The starting design is a 64-residue minibinder whose three helices and connecting loops sit against a loop-rich surface of a PepSY domain-containing protein from Spirulina. All structures and binding outcomes here are computed predictions, not measurements.

Target sequence: MIIWAGLGIVLLLPACGGDSVPPTDSGSNADDATTAPALADPTVDSLPAAPETTASPIPQVPQSTPLTPEIRLGLTGFGPIQVGMTIEQAEAATGMTFKSESSGGEEYGCEYYRVEAFDGIALMVTDGTIARVELRKPNLATISGAKLGSTEAQIRNLYPGQIQAEPHEYIPNGKYLLYVPKDADSQDYRVIFEVDAQGNVVAIRSGQLPEVGYIEGCV

Starting binder: PPHLSEFVRRVEQLADGSDAEEEILERMIAWLEEGKLRFVTEEERQAAIAYLRAELAKVRAASQ

Predicted structure:
């Protein structure tokens, strides 16, 4: 019997990207549970329990999670792909091969990668780690349900009270719509939508500041 | 030119067929002239400006 004393509060957040999005950085760590060495120490010490000469556990083969079109873009990543990973880590997490999209990016410290067997995302890598994820196809969505081709009104309804608008740098009457998360631990992240003069979303990205804000990408 | 970035290509895609194509190209050139790029050399920046000026000239000629 599990009693949720004092729990019922936490999850109500309409910040829909929050539930499965790693910005709430608690869940995964807690489930590493075995990382609670303190648990073993205080209570068990009345036992002179010999250190468990554990027979070596079966080697843990890393699991991989292939990308599918049902994966939604979160504030900090795209399913198994997360901001802060190296490309090698993301390859291990997905079991998929990633390829540099353009030559010369290494000498500039910024490079785009694509996933060979999965269409529709691009990964910006700066300083050796993934800094932002871009949606490149309209069949993919954010956790909130935003897509390429969504309207500005739809974006504002998906993120009530959390959109800041700025004039687009080079599309007349276009805009940047910035989702600003409320969670204090997520303030270095954004979801950014570029909107054309007709009010249609033509670009979607999420990731860390400052890179998510680079209108020029890796230029 | 091998150093044209995905950024220039994306801007051209957004401009292509638009009634605002000329203005988009003009604004991009002005933005590049302000020198706000982080990941390019001065030579590369000037090459991108020259490329976009040539594209702008084609757009203007097609409008004549």
């Amino acid at each position: 019997m599990i009693i949720w004393a004092g729990l019922g509060i936490v999850l109500l957040l309409p910040a829909c990207g929050g539930d499965s999005v790693p910005p709430t950085d608690s869940g995964s760590n807690a489930d590493d549970a075995t990382t609670a060495p303190a648990l073993a120490d205080p209570t068990v010490d009345s036992l002179p329990a010999a250190p468990e000469t554990t027979a070596s556990p079966i080697p843990q083969v890393p699991q991989s999670t292939p990308l599918t079109p049902e994966i939604r873009l979160g504030l900090t990543g795209f399913g198994p792909i997360q901001v802060g990973m190296t490309i090698e880590q993301a390859e291990a997490a997905t079991g998929m091969t990633f390829k540099s999209e353009s030559s010369g990016g290494e000498e500039y410290g910024c490079e785009y990668y694509r996933v060979e067997a999965f269409d529709g995302i691009a990964l910006m890598v700066t300083d050796g780690t993934i800094a932002r994820v871009e949606l490149r196809k309209p069949n993919l969505a954010t956790i909130s349900g935003a897509k390429l081709g969504s309207t500005e009104a739809q974006i504002r309804n998906l993120y009530p009270g959390q959109i800041q608008a700025e004039p687009h740098e080079y599309i007349p009457n276009g805009k940047y719509l910035l989702y600003v998360p409320k969670d204090a631990d997520s303030q270095d992240y954004r979801v950014i939508f570029e909107v054309d003069a007709q009010g249609n979303v033509v670009a979607i990205r999420s990731g860390q500041l400052p890179e998510v804000g680079y209108i020029e990408g890796c230029v | 030119p091998p150093h044209l970035s995905e950024f220039v290509r994306r801007v051209e895609q957004l401009a292509d067929g638009s009634d605002a194509e000329e203005e988009i190209l003009e604004r991009m050139i002005a933005w590049l002239e302000e020198g706000k790029l982080r990941f390019v050399t001065e030579e590369e920046r000037q090459a991108a400006i020259a490329y976009l000026r040539a594209e702008l000239a084609k757009v203007r000629a097609a409008s004549q």

On the binder's first helix, Glu6 and Arg10 form salt bridges with target Arg136 and Glu194, respectively. The second helix gathers around target Tyr170 and Pro172, and the following loop lies along target Tyr214 and Val219. Each variant is made from and compared with the template, the best design so far.

## Variant 1: position 23

Binder Glu23, in the second helix, rests against target Pro172. Is glutamine in place of Glu23 likely to improve, impair or maintain binding?

Result: It is predicted to impair binding severely, and no reliable bound arrangement emerges. Glutamine is similar in size, so the lost charge may matter, though the proline contact does not explain why.

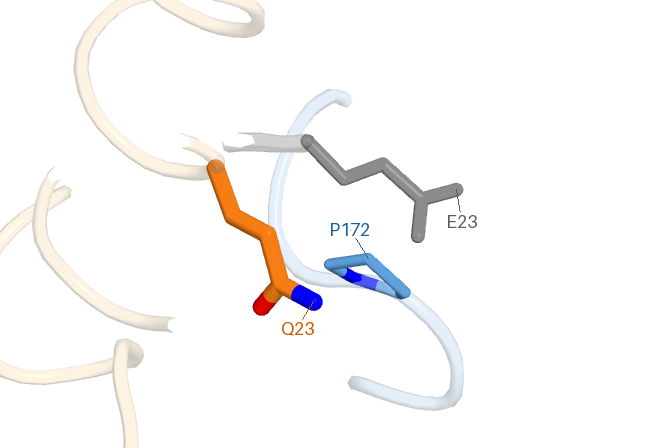
Glutamine (orange) in place of Glu23 (gray), overlaid on the template's pose beside target Pro172 (blue). Dashes in these pictures mark polar contacts in a single prediction; the description keeps to bonds found in a majority of the models.

## Variant 2: positions 39 and 44

The binder's loop residue Phe39 nestles among target Tyr108, Cys110, Tyr214, Cys218 and Val219, while third-helix Glu44 hydrogen-bonds to that same Tyr108. Do alanine in place of Phe39 and glutamine in place of Glu44 strengthen or weaken binding?

Result: They are predicted to weaken it, leaving the binder's placement uncertain. Alanine may vacate space without offering a polar contact in return, but either mutation could be responsible.

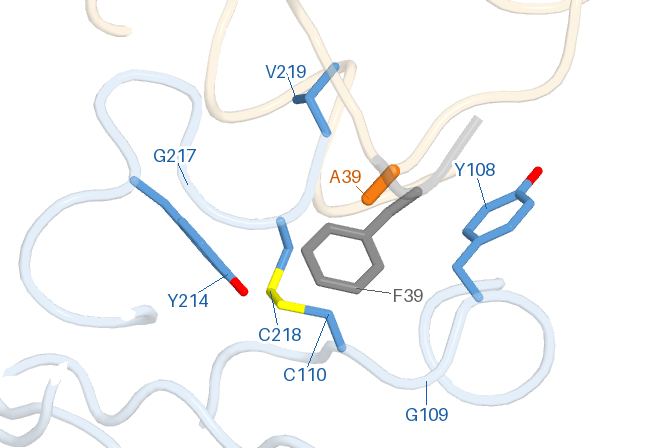
Alanine in place of Phe39, overlaid near target Tyr108, Cys110, Tyr214 and Val219.

## Variant 3: position 7

Binder Phe7, in the first helix, lies against target Glu216 and Val219. Does isoleucine in place of Phe7 favour or disfavour binding?

Result: It strongly disfavours modelled binding, with no dependable pose. A branched side chain probably cannot fill the space of the flat ring.

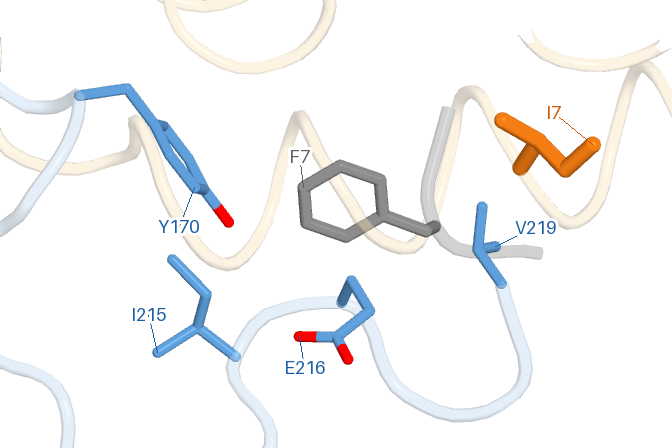
Isoleucine in place of Phe7, overlaid near target Glu216 and Val219.

## Variant 4: positions 27 and 37

The binder's second-helix Arg27 leans on target Tyr170 and Pro172, and its loop residue Leu37 meets target Val219. Do lysine in place of Arg27 and phenylalanine in place of Leu37 compromise binding?

Result: Yes, predicted binding is weaker and the pose is unresolved. Lysine may cover the target's rings less well, or phenylalanine may crowd the loop.

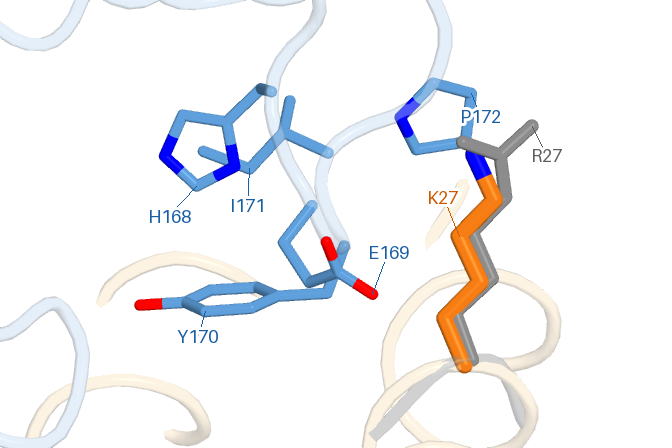
Lysine in place of Arg27, overlaid near target Tyr170 and Pro172.

## Variant 5: positions 3 and 39

Binder His3, in the first helix, grazes target Tyr108, while binder Phe39 occupies the patch around target Tyr108, Tyr214 and Cys218. Do phenylalanine in place of His3 and asparagine in place of Phe39 improve binding, or are they a liability?

Result: They greatly improve predicted binding, and this variant becomes the template. Asn39 keeps contact with target Tyr108 and hydrogen-bonds to the backbone of target Cys218, while Phe3 only brushes target Ser103, Gly104 and Val219.

The binder also shifts. Its Arg9 gains a salt bridge with target Glu134, its Ile24 trades target Pro172 for Ile171, and its Phe7 leaves target Val219. A small amide may suit the exposed backbone here, though neither mutation can be credited alone.

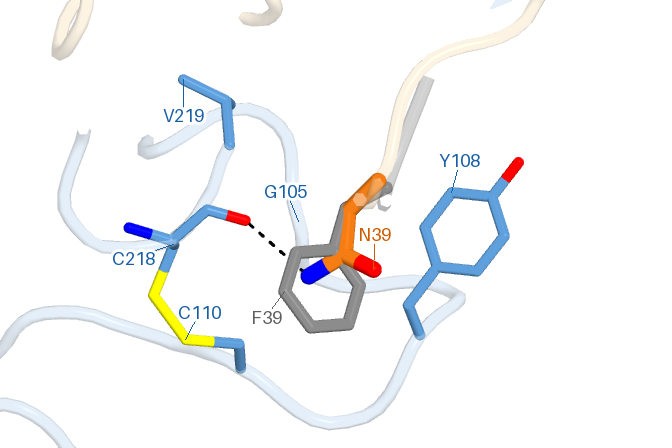
Asparagine in place of Phe39 near target Tyr108 and Cys218, with the old binder overlaid on the new pose.

## Variant 6: position 8

Binder Val8, in the first helix, has no lasting contact with the target. Does binding rise with methionine in place of Val8?

Result: No, computed binding falls sharply, and the binder cannot be placed reliably. Contacts do not explain this; the longer side chain might disturb the binder's own packing.

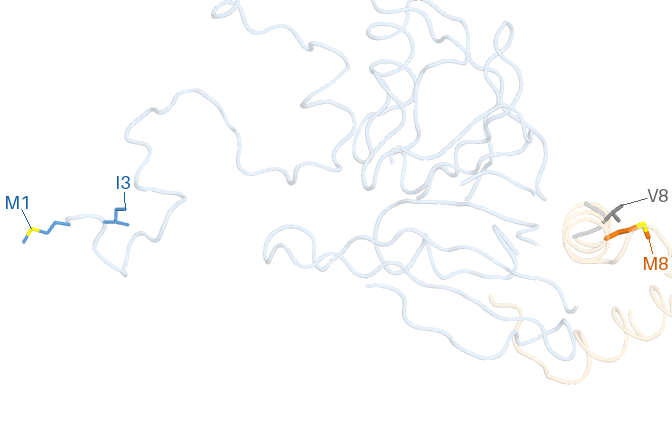
Methionine in place of Val8, with target Met1 and Ile3.

## Variant 7: position 10

Binder Arg10 pairs with target Glu194 and hydrogen-bonds to the backbone of target Ile215, close to the like charge of target Arg205. Should alanine in place of Arg10 improve, impair or maintain binding?

Result: It is expected to impair binding greatly, and no convincing pose remains. The likely reason is that alanine has neither the reach nor the polar group for these interactions.

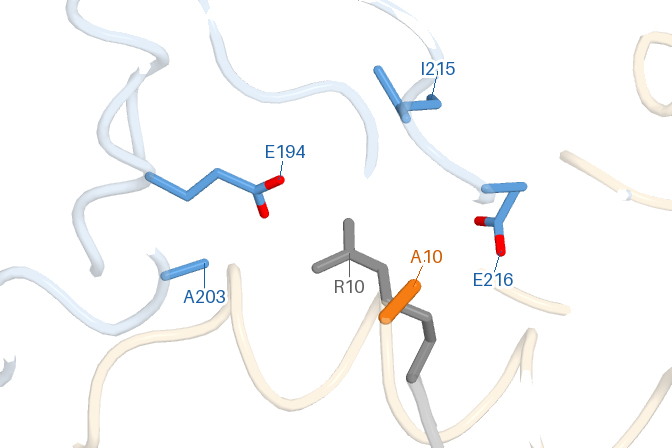
Alanine in place of Arg10, overlaid near target Glu194 and Ile215.

## Variant 8: positions 31 and 43

The binder's second-helix Trp31 presses against target Glu169, Tyr170 and Ile215, while its third-helix Glu43 makes no consistent contact. Do phenylalanine in place of Trp31 and arginine in place of Glu43 strengthen or weaken binding?

Result: They are predicted to strengthen it, and both join the template. Phe31 keeps the same partners, and Arg43 stays off the interface. A shift brings binder Glu6 against target Val219 and the like-charged Glu216. The smaller ring may fit better, or the charge reversal may help indirectly.

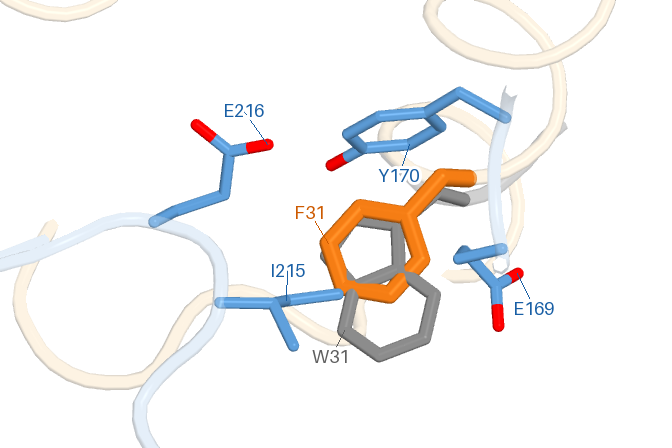
Phenylalanine in place of Trp31, with target Glu169, Tyr170 and Ile215.

## Variant 9: positions 2 and 31

Binder Pro2, at the start of the first helix, touches target Ser102, and binder Phe31 meets target Glu169, Tyr170 and Ile215. Do aspartate in place of Pro2 and tyrosine in place of Phe31 compromise binding?

Result: Yes, modelled binding suffers badly. The binder moves, and Tyr31 gains a hydrogen bond to target Glu216 but loses target Tyr170. Asp2 scarcely reaches target Ser102, whose backbone hydrogen bond with binder Ser5 disappears. The new bond may not repay the lost packing, but the two mutations' effects cannot be separated.

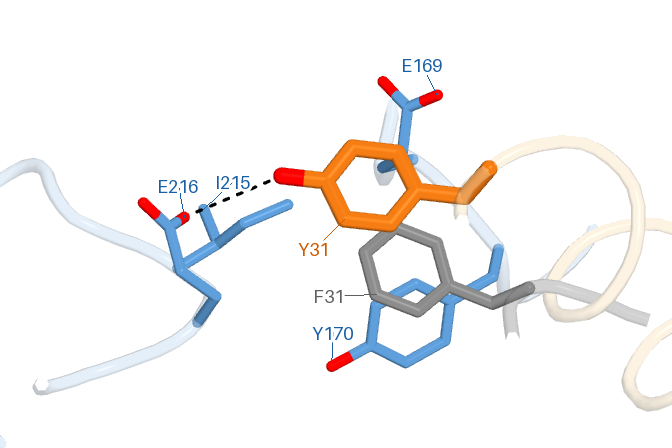
Tyrosine in place of Phe31, with target Glu169, Tyr170, Ile215 and Glu216.

## Variant 10: positions 6 and 27

Binder Glu6 sits against target Glu216 and Val219, and binder Arg27 against target Tyr170 and Pro172. Are arginine in place of Glu6 and lysine in place of Arg27 an improvement or a liability?

Result: They are a major predicted liability, giving no trustworthy pose. Although arginine might suit target Glu216, it could be repelled by target Arg136, and lysine may also weaken the packing.

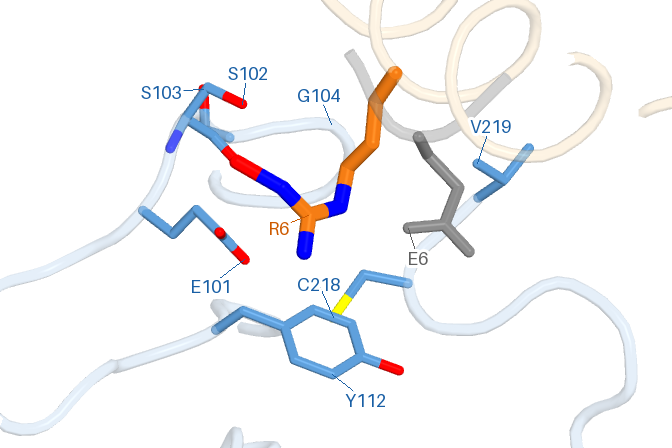
Arginine in place of Glu6, with target Glu101, Ser103 and Val219.

## Variant 11: position 48

Binder Ala48, in the third helix, has no regular partner on the target. Does binding rise with methionine in place of Ala48?

Result: Yes, predicted binding rises, and Met48 enters the template despite having no such partner either. Binder Glu6 moves away from target Glu216 to touch Ser103, near the target's Glu101 and Glu134, while binder Pro2 and Ser5 release target Ser102. Methionine may adjust the packing between helices, but the contacts offer no clear explanation.

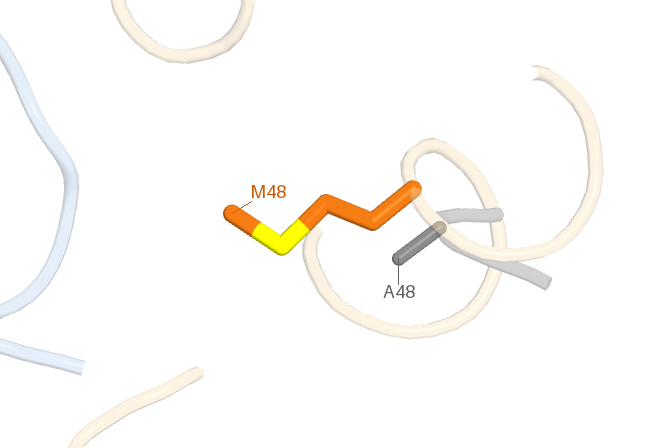
Methionine in place of Ala48, with no target residue near enough to show.

## Variant 12: positions 6 and 27

Binder Glu6 now forms a salt bridge with target Arg136, and binder Arg27 still covers target Tyr170 and Pro172. Are glutamine in place of Glu6 and valine in place of Arg27 likely to improve, impair or maintain binding?

Result: They are predicted to impair it heavily, with no settled pose. Glutamine cannot keep the salt bridge, and valine is short and less suited to helices; either could contribute.

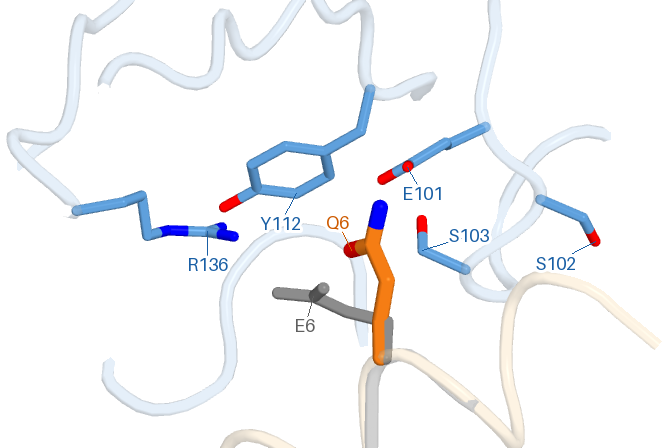
Glutamine in place of Glu6, overlaid near target Glu101, Ser103 and Arg136.

## Variant 13: positions 10 and 40

Binder Arg10 now pairs with target Glu194 and Glu216 and bonds to the backbone of target Ile215. The binder's loop residue Val40 touches target Val219. Do lysine in place of Arg10 and aspartate in place of Val40 favour or disfavour binding?

Result: They do neither; computed binding is about the same, and the template is unchanged. Lys10 keeps the backbone bond without the salt bridges, and Asp40 skims target Tyr108. Binder Asn39 swaps its bond to target Cys218 for a backbone bond with Val219, and binder Leu14 loses target Tyr170. New packing of binder Phe3 and Glu44 against target Ser102 and Gly104, respectively, may offset the losses.

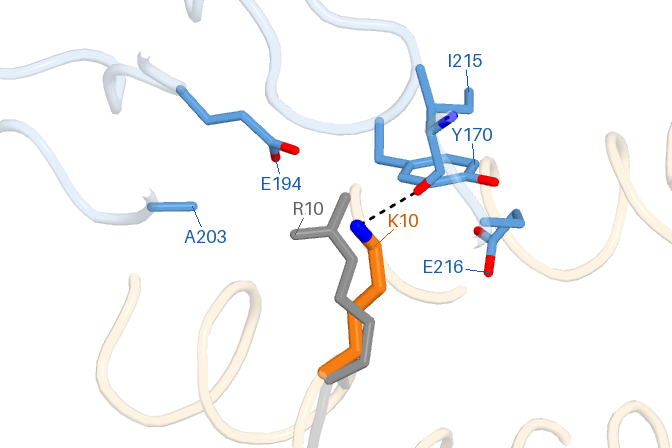
Lysine in place of Arg10, with target Glu194, Ile215 and Glu216.

## Variant 14: positions 28 and 36

The binder's second-helix Met28 rests on target Tyr170, and its loop residue Lys36 just reaches target Glu169. Do leucine in place of Met28 and phenylalanine in place of Lys36 compromise binding?

Result: Yes, predicted binding drops steeply, and no clear pose is found. Branched leucine may fit the tyrosine poorly, or phenylalanine may be unwelcome beside the glutamate.

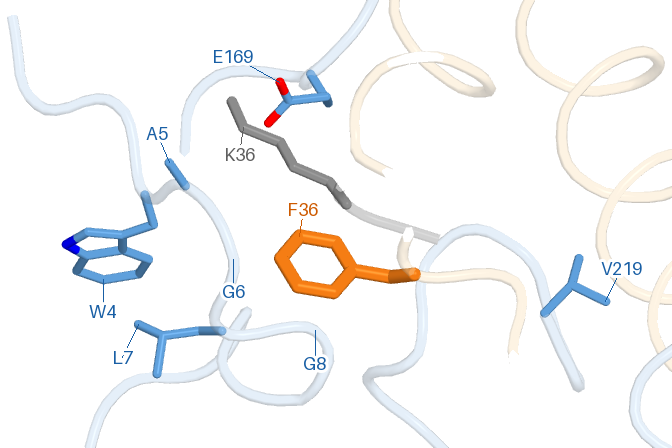
Phenylalanine in place of Lys36, overlaid near target Trp4, Glu169 and Val219.

## Variant 15: positions 3 and 27

Binder Phe3 lightly touches target Ser102, Ser103 and Gly104, while binder Arg27 lies across target Tyr170 and Pro172. Do tyrosine in place of Phe3 and phenylalanine in place of Arg27 improve binding, or are they a liability?

Result: They are a large liability for modelled binding. Phe27 keeps the same partners and Tyr3 still grazes target Ser103 and Gly104, so the contacts leave the loss unexplained.

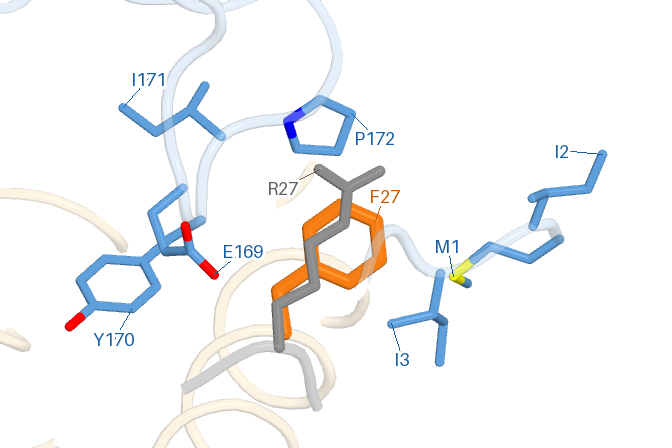
Phenylalanine in place of Arg27, with target Tyr170 and Pro172.

## The final design and what the target wants

Variant 11 is the best design, with far better predicted binding than the start. It carries the mutations to Phe3, Phe31, Asn39, Arg43 and Met48.

Final binder: PPFLSEFVRRVEQLADGSDAEEEILERMIAFLEEGKLRNVTERERQAMIAYLRAELAKVRAASQ

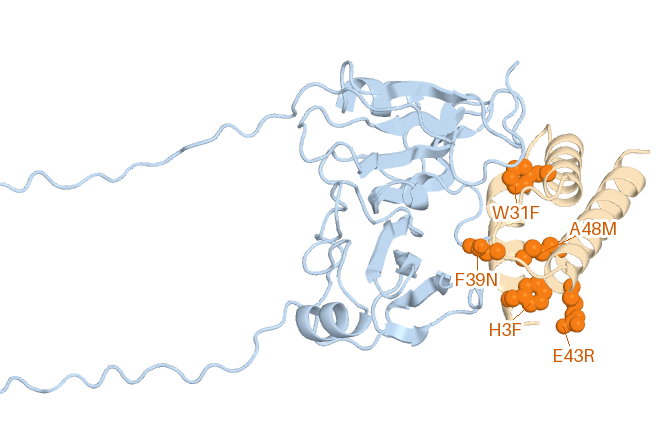
The final complex, with the target pale blue, the binder pale orange and side chains that differ from the start as orange spheres.

The predictions favour a binder that surrounds target Tyr170 and Pro172 with Ile24, Arg27, Met28 and a plain aromatic ring at position 31, while keeping Glu23. On the first helix, they favour Phe7, an acid at position 6 facing target Arg136, and a long, positive hydrogen-bond donor at position 10 that reaches the backbone of target Ile215. In the binder's loop, they support packing around target Val219 and a small amide at position 39, though that gain comes jointly with Phe3, just as Phe31's comes with Arg43. Away from the interface, they prefer methionine to alanine at position 48.

The predictions argue against glutamine at binder position 23, isoleucine at 7, methionine at 8 and alanine at 10. Every replacement of binder Glu6 or Arg27 also fares worse, but always alongside another mutation, so that caution is less certain.